Client: The target is a Paenibacillaceae protein, or possibly one domain of it, annotated as a cyclic-phosphate processing Receiver domain-containing protein. The binder is a nanobody, numbered sequentially along its chain.

Target: MYLFMDDYRPCPPGFKLARDADECLLLLHENPISILSLDYDLGPGQPTGKDVAAAIAGKRLYPREIYLHSSSPEGRRAMYELLYANKPEGVTVHNGPIPEERMREIRKGSER

Starting nanobody: EVQLVESGGGLVQAGGSLRLSCVASGITISGLILAWYRQPPGNERDWVATIILFFILYADSVKGRFTVSRDNAKNTLYLQMNSLEPEDTATYYCWDKNNKIWGQGTLVTVSS

Structure prediction before any mutation:
Amino acid sequence: MYLFMDDYRPCPPGFKLARDADECLLLLHENPISILSLDYDLGPGQPTGKDVAAAIAGKRLYPREIYLHSSSPEGRRAMYELLYANKPEGVTVHNGPIPEERMREIRKGSER
Amino acid sequence: EVQLVESGGGLVQAGGSLRLSCVASGITISGLILAWYRQPPGNERDWVATIILFFILYADSVKGRFTVSRDNAKNTLYLQMNSLEPEDTATYYCWDKNNKIWGQGTLVTVSS
Repeated sequence: MYLFMDDYRPCPPGFKLARDADECLLLLHENPISILSLDYDLGPGQPTGKDVAAAIAGKRLYPREIYLHSSSPEGRRAMYELLYANKPEGVTVHNGPIPEERMREIRKGSER
Repeated sequence: EVQLVESGGGLVQAGGSLRLSCVASGITISGLILAWYRQPPGNERDWVATIILFFILYADSVKGRFTVSRDNAKNTLYLQMNSLEPEDTATYYCWDKNNKIWGQGTLVTVSS
């Protein structure tokens, strides 16, 4: 399963949407997630993508690939540092959004 | 009828401790996404902490001072608040995300 956490952006084709931190963590717990893309800012007075990153690291619930699509450089750095510090072997943490080429590959796979 | 009833609020000196309780009736709390929010006087309601499955998330302002727990046998969510500061003064609310139910709140006042 491919998971996209964002409070307002459209969900990319081939992804499941989580609109907040709670939904993201529930889906991570209930499903094998191979690709996760995180936003930082989920609205005022709410948990952030940093809180999700801390939970993933603390419970060792890493997807195989993690991308960070936040427009906040500070938020992206906070998530990256938390996730990278103790990542398991075979896990890749990208300090940026999913590249367009990767998105095209995922879209083709979902059309089968 | 489903209800959440908070208790344990009151007046406490800075540096003190309080334990809040949220007792649920008409529903079993096991497996629910439960949270504490607080509303300081004249301000909007802010997230404090969430318990979802075995994840526990805390706002940065309360980390290391507040602890969330639940007792399924008593159908009760707890918030242990230590090292209280005047900025913690607020009405504290219990939130059931699954059923979208708020408690009525319990007032905590921290004097300097």

What is the site like?

Consultant: It is a mostly helical surface. The target's acidic D20, D22 and E23 adjoin nonpolar L25 and L26, with H29, A55, K59 and L61 extending the patch. The site also includes the G45 to P47 loop, K50 and D51. All structures and binding effects here are predicted rather than measured. Each candidate is compared with the template, meaning the best design so far.

Client: Take the binder substitution L32K, in CDR1. L32 has no consistent contact with the target.

Consultant: The calculation is essentially indifferent, so the template stays. Lysine finds no steady partner either, which probably explains why the added charge matters so little.

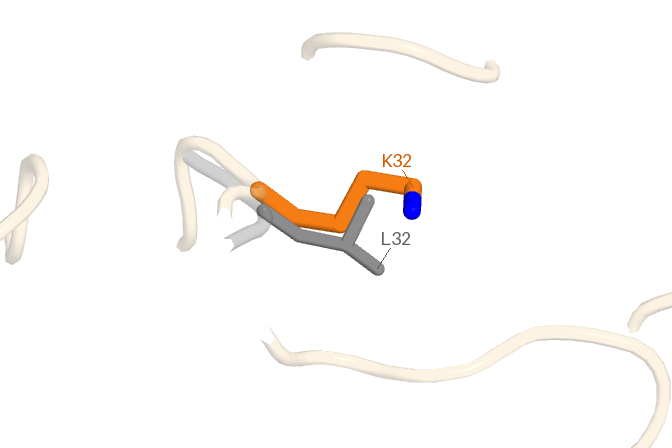
Binder L32K, with no target residue near enough to draw; close-ups show old side chains in gray, new ones in orange and target residues in blue. Only one of the repeated predictions is pictured each time, with dashes for its possible hydrogen bonds; the text goes by what most predictions agree on, which may be fewer bonds.

Client: What about I52R, in CDR2? The isoleucine rests against the target's D22 and L26.

Consultant: It is strongly disfavored by the calculation, and no reliable binding arrangement emerges. Arginine might seem a match for D22, but its long, charged side chain probably fits badly beside the target's leucines.

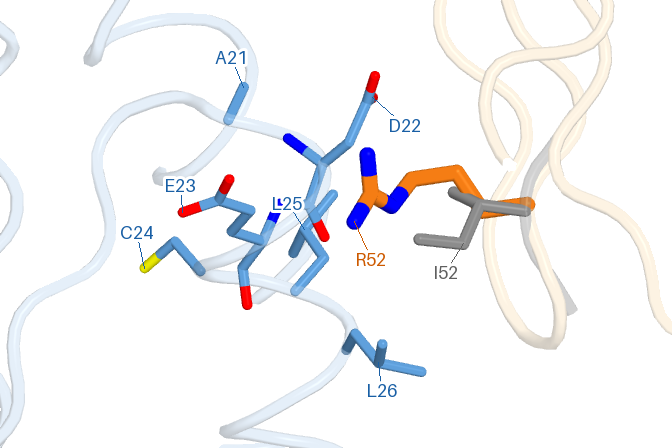
I52R laid onto the template's pose, beside target A21 through L26.

Client: Also in CDR2, F55 lies against the target's L25, A55, K59 and L61. How does F55Q fare?

Consultant: The calculation strongly disfavors it and cannot place the binder with confidence. A flexible, polar glutamine is presumably a poor replacement for an aromatic ring covering a largely nonpolar surface.

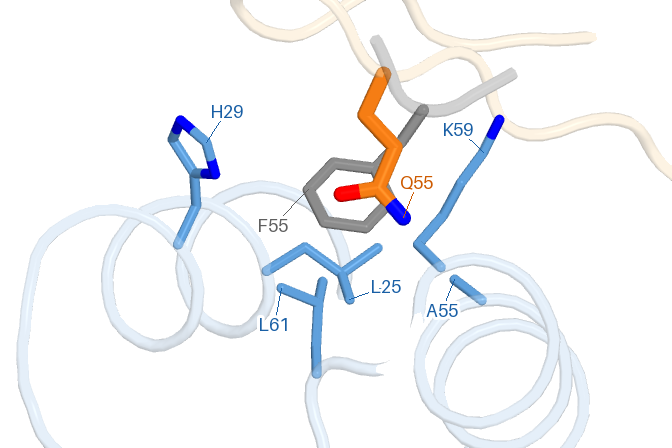
F55Q with target L25, H29, A55, K59 and L61.

Client: Consider L53G with K97D. In CDR2, L53 touches the target's L26 and H29, while K97 in CDR3 forms salt bridges with its D20 and D22.

Consultant: This candidate is heavily disfavored, with no dependable pose. Glycine removes a packing side chain, and aspartate brings negative charge to an acidic patch. Either could hurt, and their effects cannot be separated here.

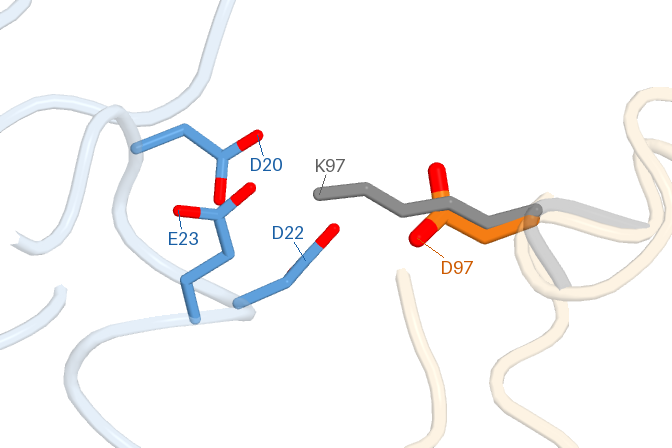
K97D overlaid on the template's pose, near target D20, D22 and E23.

Client: L57, in CDR2, leans on the target's L25. What happens with L57P?

Consultant: Proline is disfavored by the calculation, and the binder's placement becomes uncertain. It has less reach than leucine and restricts the backbone, so it may disturb both the contact and the local fold.

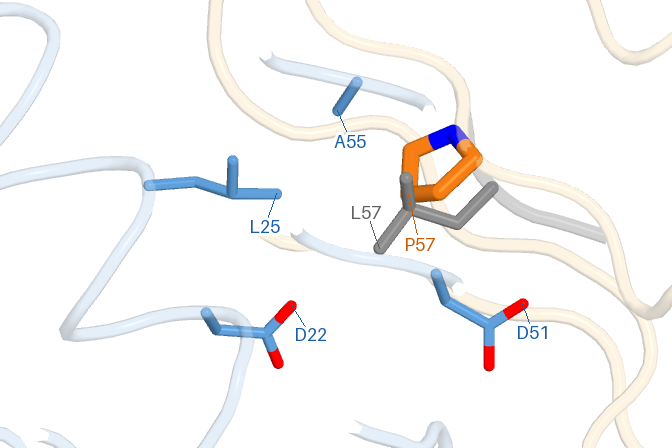
L57P with target D22, L25, D51 and A55.

Client: And L57K, replacing that same contact with the target's L25?

Consultant: The calculation disfavors it strongly, again without a trustworthy pose. Lysine has the length, but burying its charge against a leucine would be costly. Both results suggest that leucine's shape and nonpolar character suit this position.

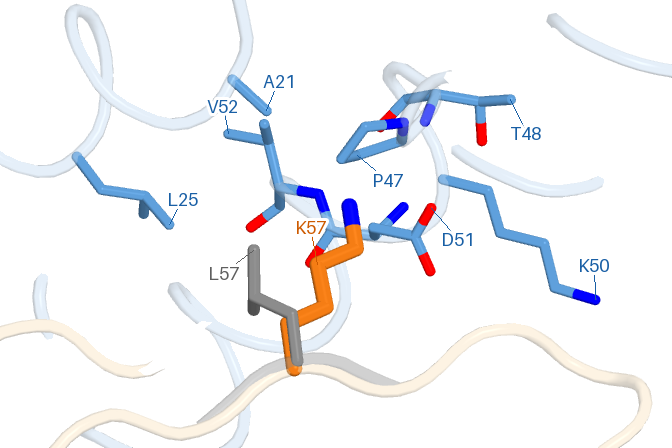
L57K on the template's pose, near target A21, L25, P47, K50 and D51.

Client: What about K97R? The lysine pairs with the target's D20 and D22 and also packs against D22.

Consultant: It is strongly favored by the calculation and becomes the template. Arginine keeps those salt bridges and adds one to the target's E23, while binder I52 gains contact with target L25. The broad guanidinium group probably spans clustered carboxylates better than lysine's single amino group.

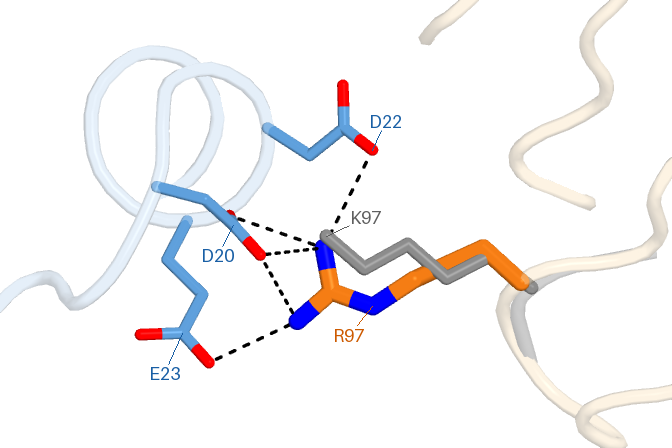
K97R with target D20, D22 and E23.

Client: Now L53V with R97V. L53 meets the target's L26 and H29, and R97 bridges its D20, D22 and E23.

Consultant: The pair is strongly disfavored, and no convincing complex forms in the model. Valine cannot make salt bridges, a plausible cause, but the shorter side chain at binder position 53 may contribute too.

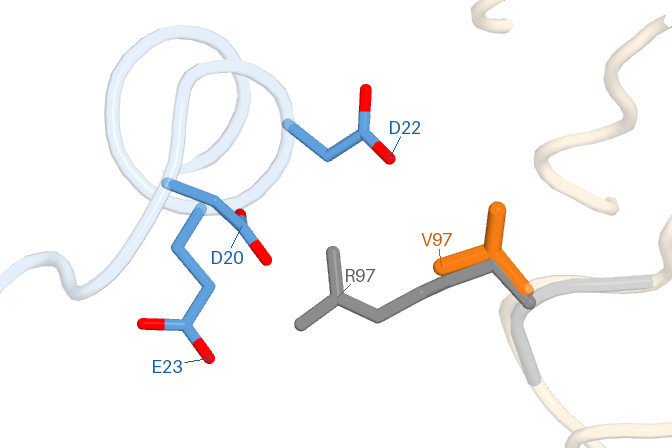
R97V superimposed on the template's pose, beside target D20, D22 and E23.

Client: I52 now touches the target's D22, L25 and L26. How does I52G compare?

Consultant: The calculation strongly disfavors this candidate and finds no secure pose. Removing the side chain, with nothing else changed to fill its place, probably leaves a gap over the target's helix.

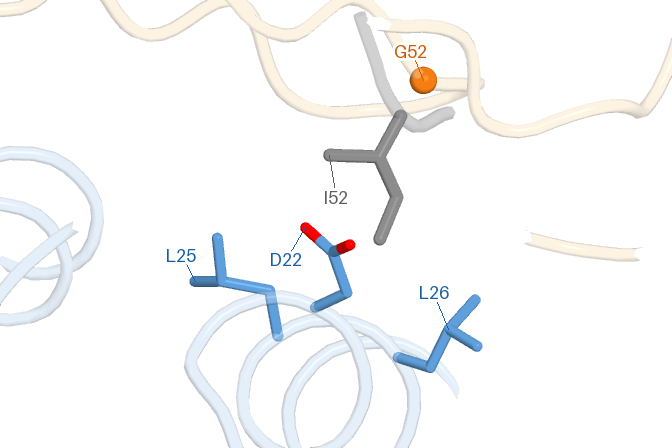
I52G placed on the template's pose, with target D22, L25 and L26.

Client: Y58, in CDR2, only grazes the target's D51. What does Y58I do?

Consultant: It is favored by the calculation, so I58 joins R97 in the template. Isoleucine makes similarly marginal contact with D51, and the contacts do not explain the gain.

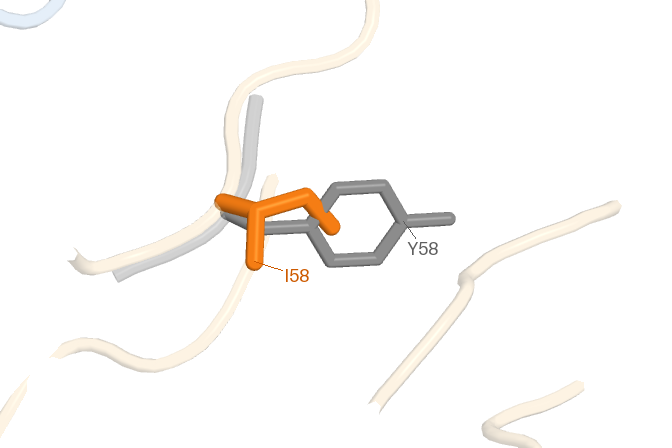
Y58I, with no target residue close enough to be drawn.

Client: How about F55Y with N99R? F55 covers the target's L25, A55, K59 and L61, whereas N99, in CDR3, has no stable partner.

Consultant: Together they are disfavored. Tyrosine keeps those contacts except the target's A55, R99 finds no lasting contact, and binder R97 gains packing against target D22. The tyrosine is the likelier cause because it sits in the interface, but this candidate cannot establish that.

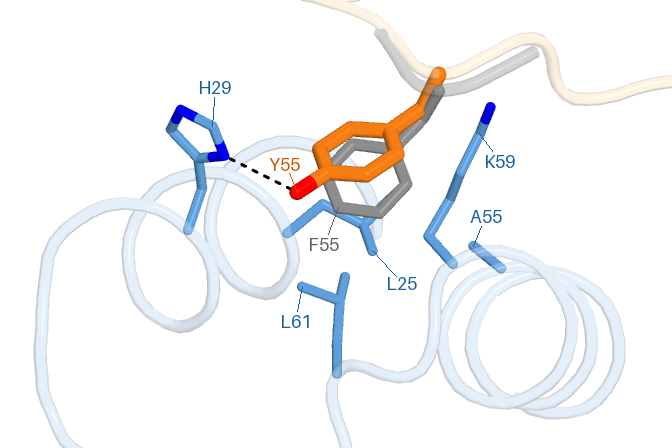
F55Y beside target L25, H29, A55, K59 and L61.

Client: Then take F55Y alone, replacing the ring on the target's L25, A55, K59 and L61.

Consultant: The calculation disfavors that too, so the tyrosine suffices for a loss. It touches the same residues as phenylalanine, which suggests that its hydroxyl is buried or crowded there without a hydrogen bond to compensate.

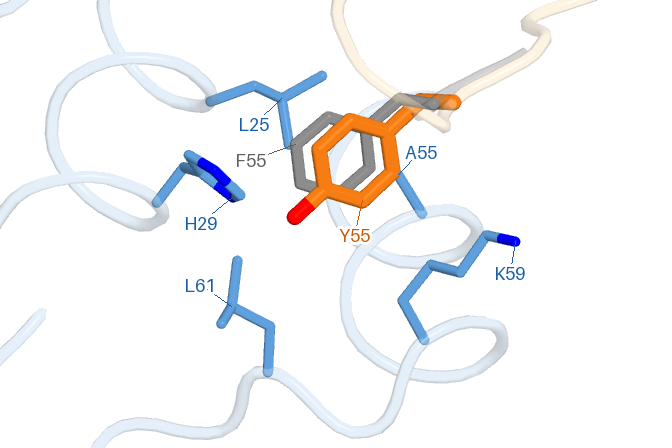
F55Y among target L25, H29, A55, K59 and L61.

Client: What about I52G on the template containing I58? It again removes the side chain facing the target's D22, L25 and L26.

Consultant: Once more it is strongly disfavored, and the pose is unresolved. Isoleucine at binder position 58 apparently does nothing to make up for the missing packing.

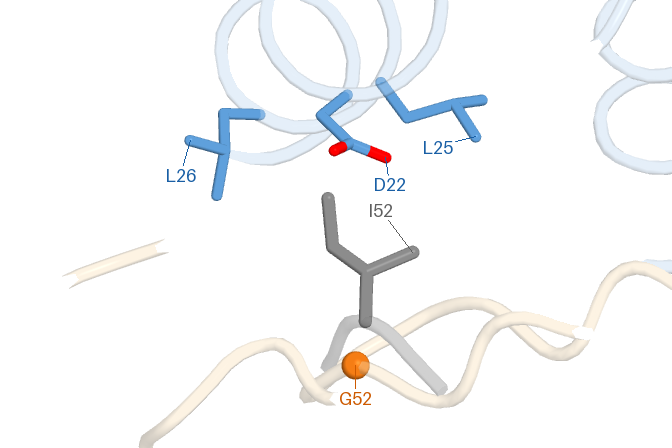
I52G overlaid on the template's pose, facing target D22, L25 and L26.

Client: Suppose F55Y comes with I58Y. F55 sits on the target's L25, A55, K59 and L61, and I58 just brushes its D51.

Consultant: The combination is disfavored by the calculation. Y55 loses the target's L25 while keeping the rest, and Y58 remains peripheral. Tyrosine has fared worse at each position separately, so both may contribute.

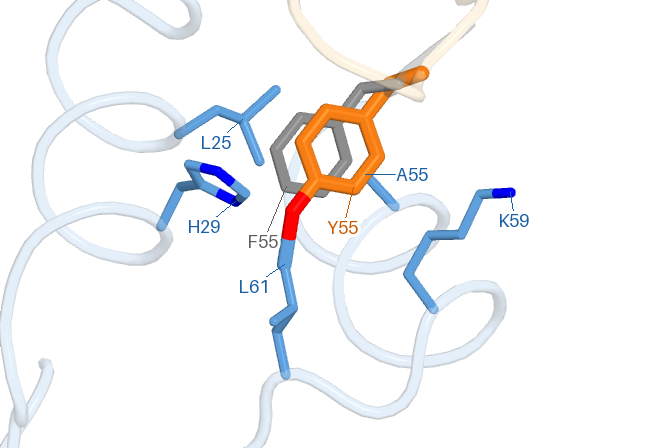
F55Y near target L25, H29, A55, K59 and L61.

Client: And L53S with F55Y? L53 contacts the target's L26 and H29, and F55 its L25, A55, K59 and L61.

Consultant: The calculation disfavors this pairing. Serine makes no steady contact, and tyrosine retains only the target's A55 and K59. Binder F54 picks up target L25 and L26, while binder I52 loses target D22. The ring at position 54 seems to compensate only partly for the lost packing.

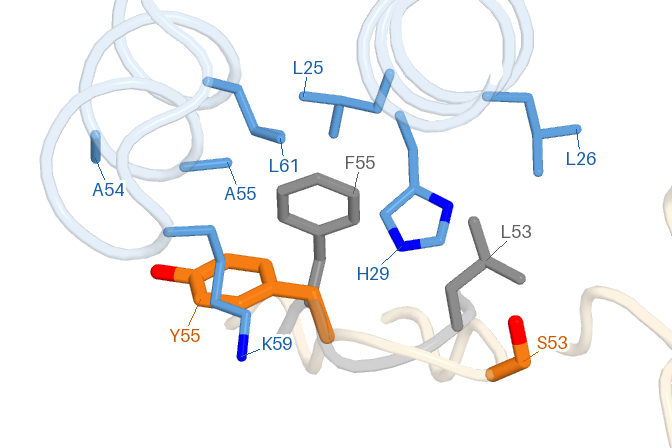
L53S and F55Y with target L25, L26, H29, A55, K59 and L61.

Client: What does L53S do alone, replacing the leucine against the target's L26 and H29?

Consultant: It is also disfavored. Serine has no consistent contact, and the target's L26 gains binder F54 but loses binder I52. A small polar residue probably cannot supply the coverage leucine gives in this arrangement of the loop.

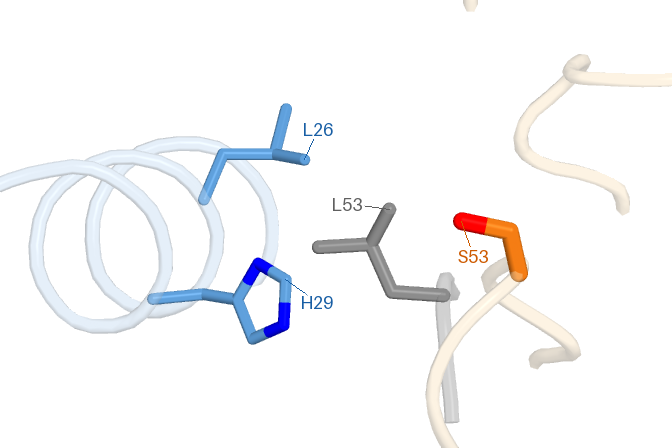
L53S with target L26 and H29.

Client: Consider I52G with F55Y. I52 lies on the target's D22, L25 and L26, and F55 on its L25, A55, K59 and L61.

Consultant: This pair is favored by the calculation and becomes the template, although each substitution alone is disfavored. G52 has no steady contact. Y55 leaves the target's A55, K59 and L61, packs against its D22 and L25, and hydrogen-bonds to D22. Binder F54 gains target L25 and L26 as binder L53 loses L26 and H29. Binder R97 gives up its bridge to target E23 but packs against D22.

The likely explanation is that glycine makes room for the tyrosine, which fills the gap and finds a hydrogen-bond partner. Each substitution would then solve the problem the other creates.

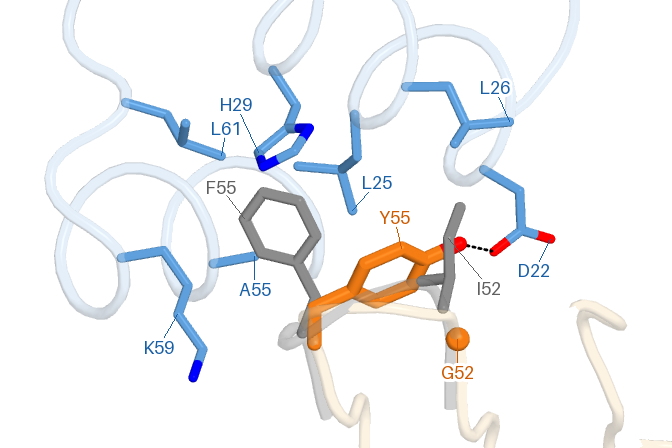
I52G and F55Y with target D22, L25, L26, H29, A55, K59 and L61.

Client: How about Y55F with L57Y? Y55 hydrogen-bonds to the target's D22 and touches D22 and L25, while L57 also rests on L25.

Consultant: The calculation strongly disfavors them and yields no credible pose. Phenylalanine cannot make that hydrogen bond, and tyrosine may be too bulky at binder position 57. Neither is isolated here, though G52 with F55 has already fared badly.

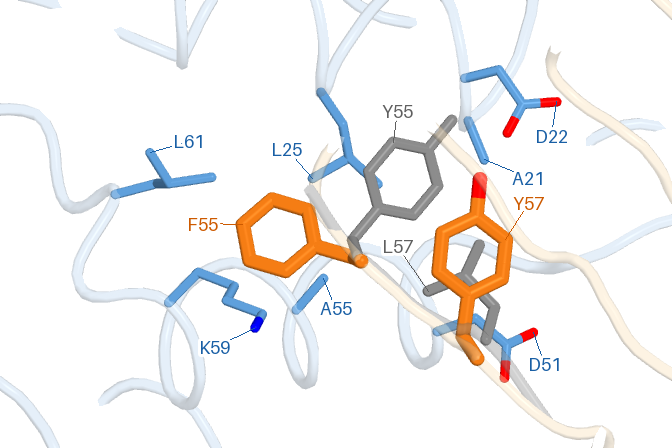
Y55F and L57Y on the template's pose, near target A21, D22, L25, D51, A55, K59 and L61.

Client: Which design is best overall?

Consultant: The one carrying I52G, F55Y, Y58I and K97R. It is strongly favored over the starting nanobody, and its interface is predicted with confidence.

Final nanobody: EVQLVESGGGLVQAGGSLRLSCVASGITISGLILAWYRQPPGNERDWVATIGLFYILIADSVKGRFTVSRDNAKNTLYLQMNSLEPEDTATYYCWDRNNKIWGQGTLVTVSS

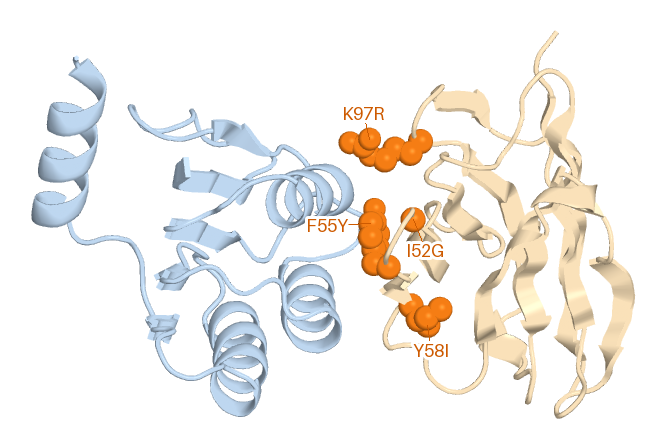
The final complex, with the target pale blue, the binder pale orange and side chains that differ from the start as orange spheres.

Client: What does this target want from a binder?

Consultant: The predictions favor a positive charge at binder position 97, arginine over lysine, facing the target's D20 and D22. They also favor covering the target's L25 and L26, here with binder F54, Y55 and L57. Position 55 suits an aromatic ring: phenylalanine when position 52 is isoleucine or, better, tyrosine bonded to target D22 when it is glycine. Isoleucine is preferred to tyrosine at 58, for unclear reasons.

Other modelled contacts come from residues never varied. Binder I33 touches target D22, and F54 also meets target H29 and makes a backbone hydrogen bond with K59. In the framework, Y37 hydrogen-bonds to target Q46, W47 lies along the G45 to P47 loop, and D60 pairs with target K50 despite the like charge of D51 nearby.

The predictions argue against arginine at binder position 52, glutamine at 55, and lysine or proline at 57. Serine at 53 is disfavored while I52 is present, as are both candidates that remove the positive charge at 97, though each also changes 53. Above all, they favor choosing positions 52 and 55 together, so that any space opened over the target's helix is filled.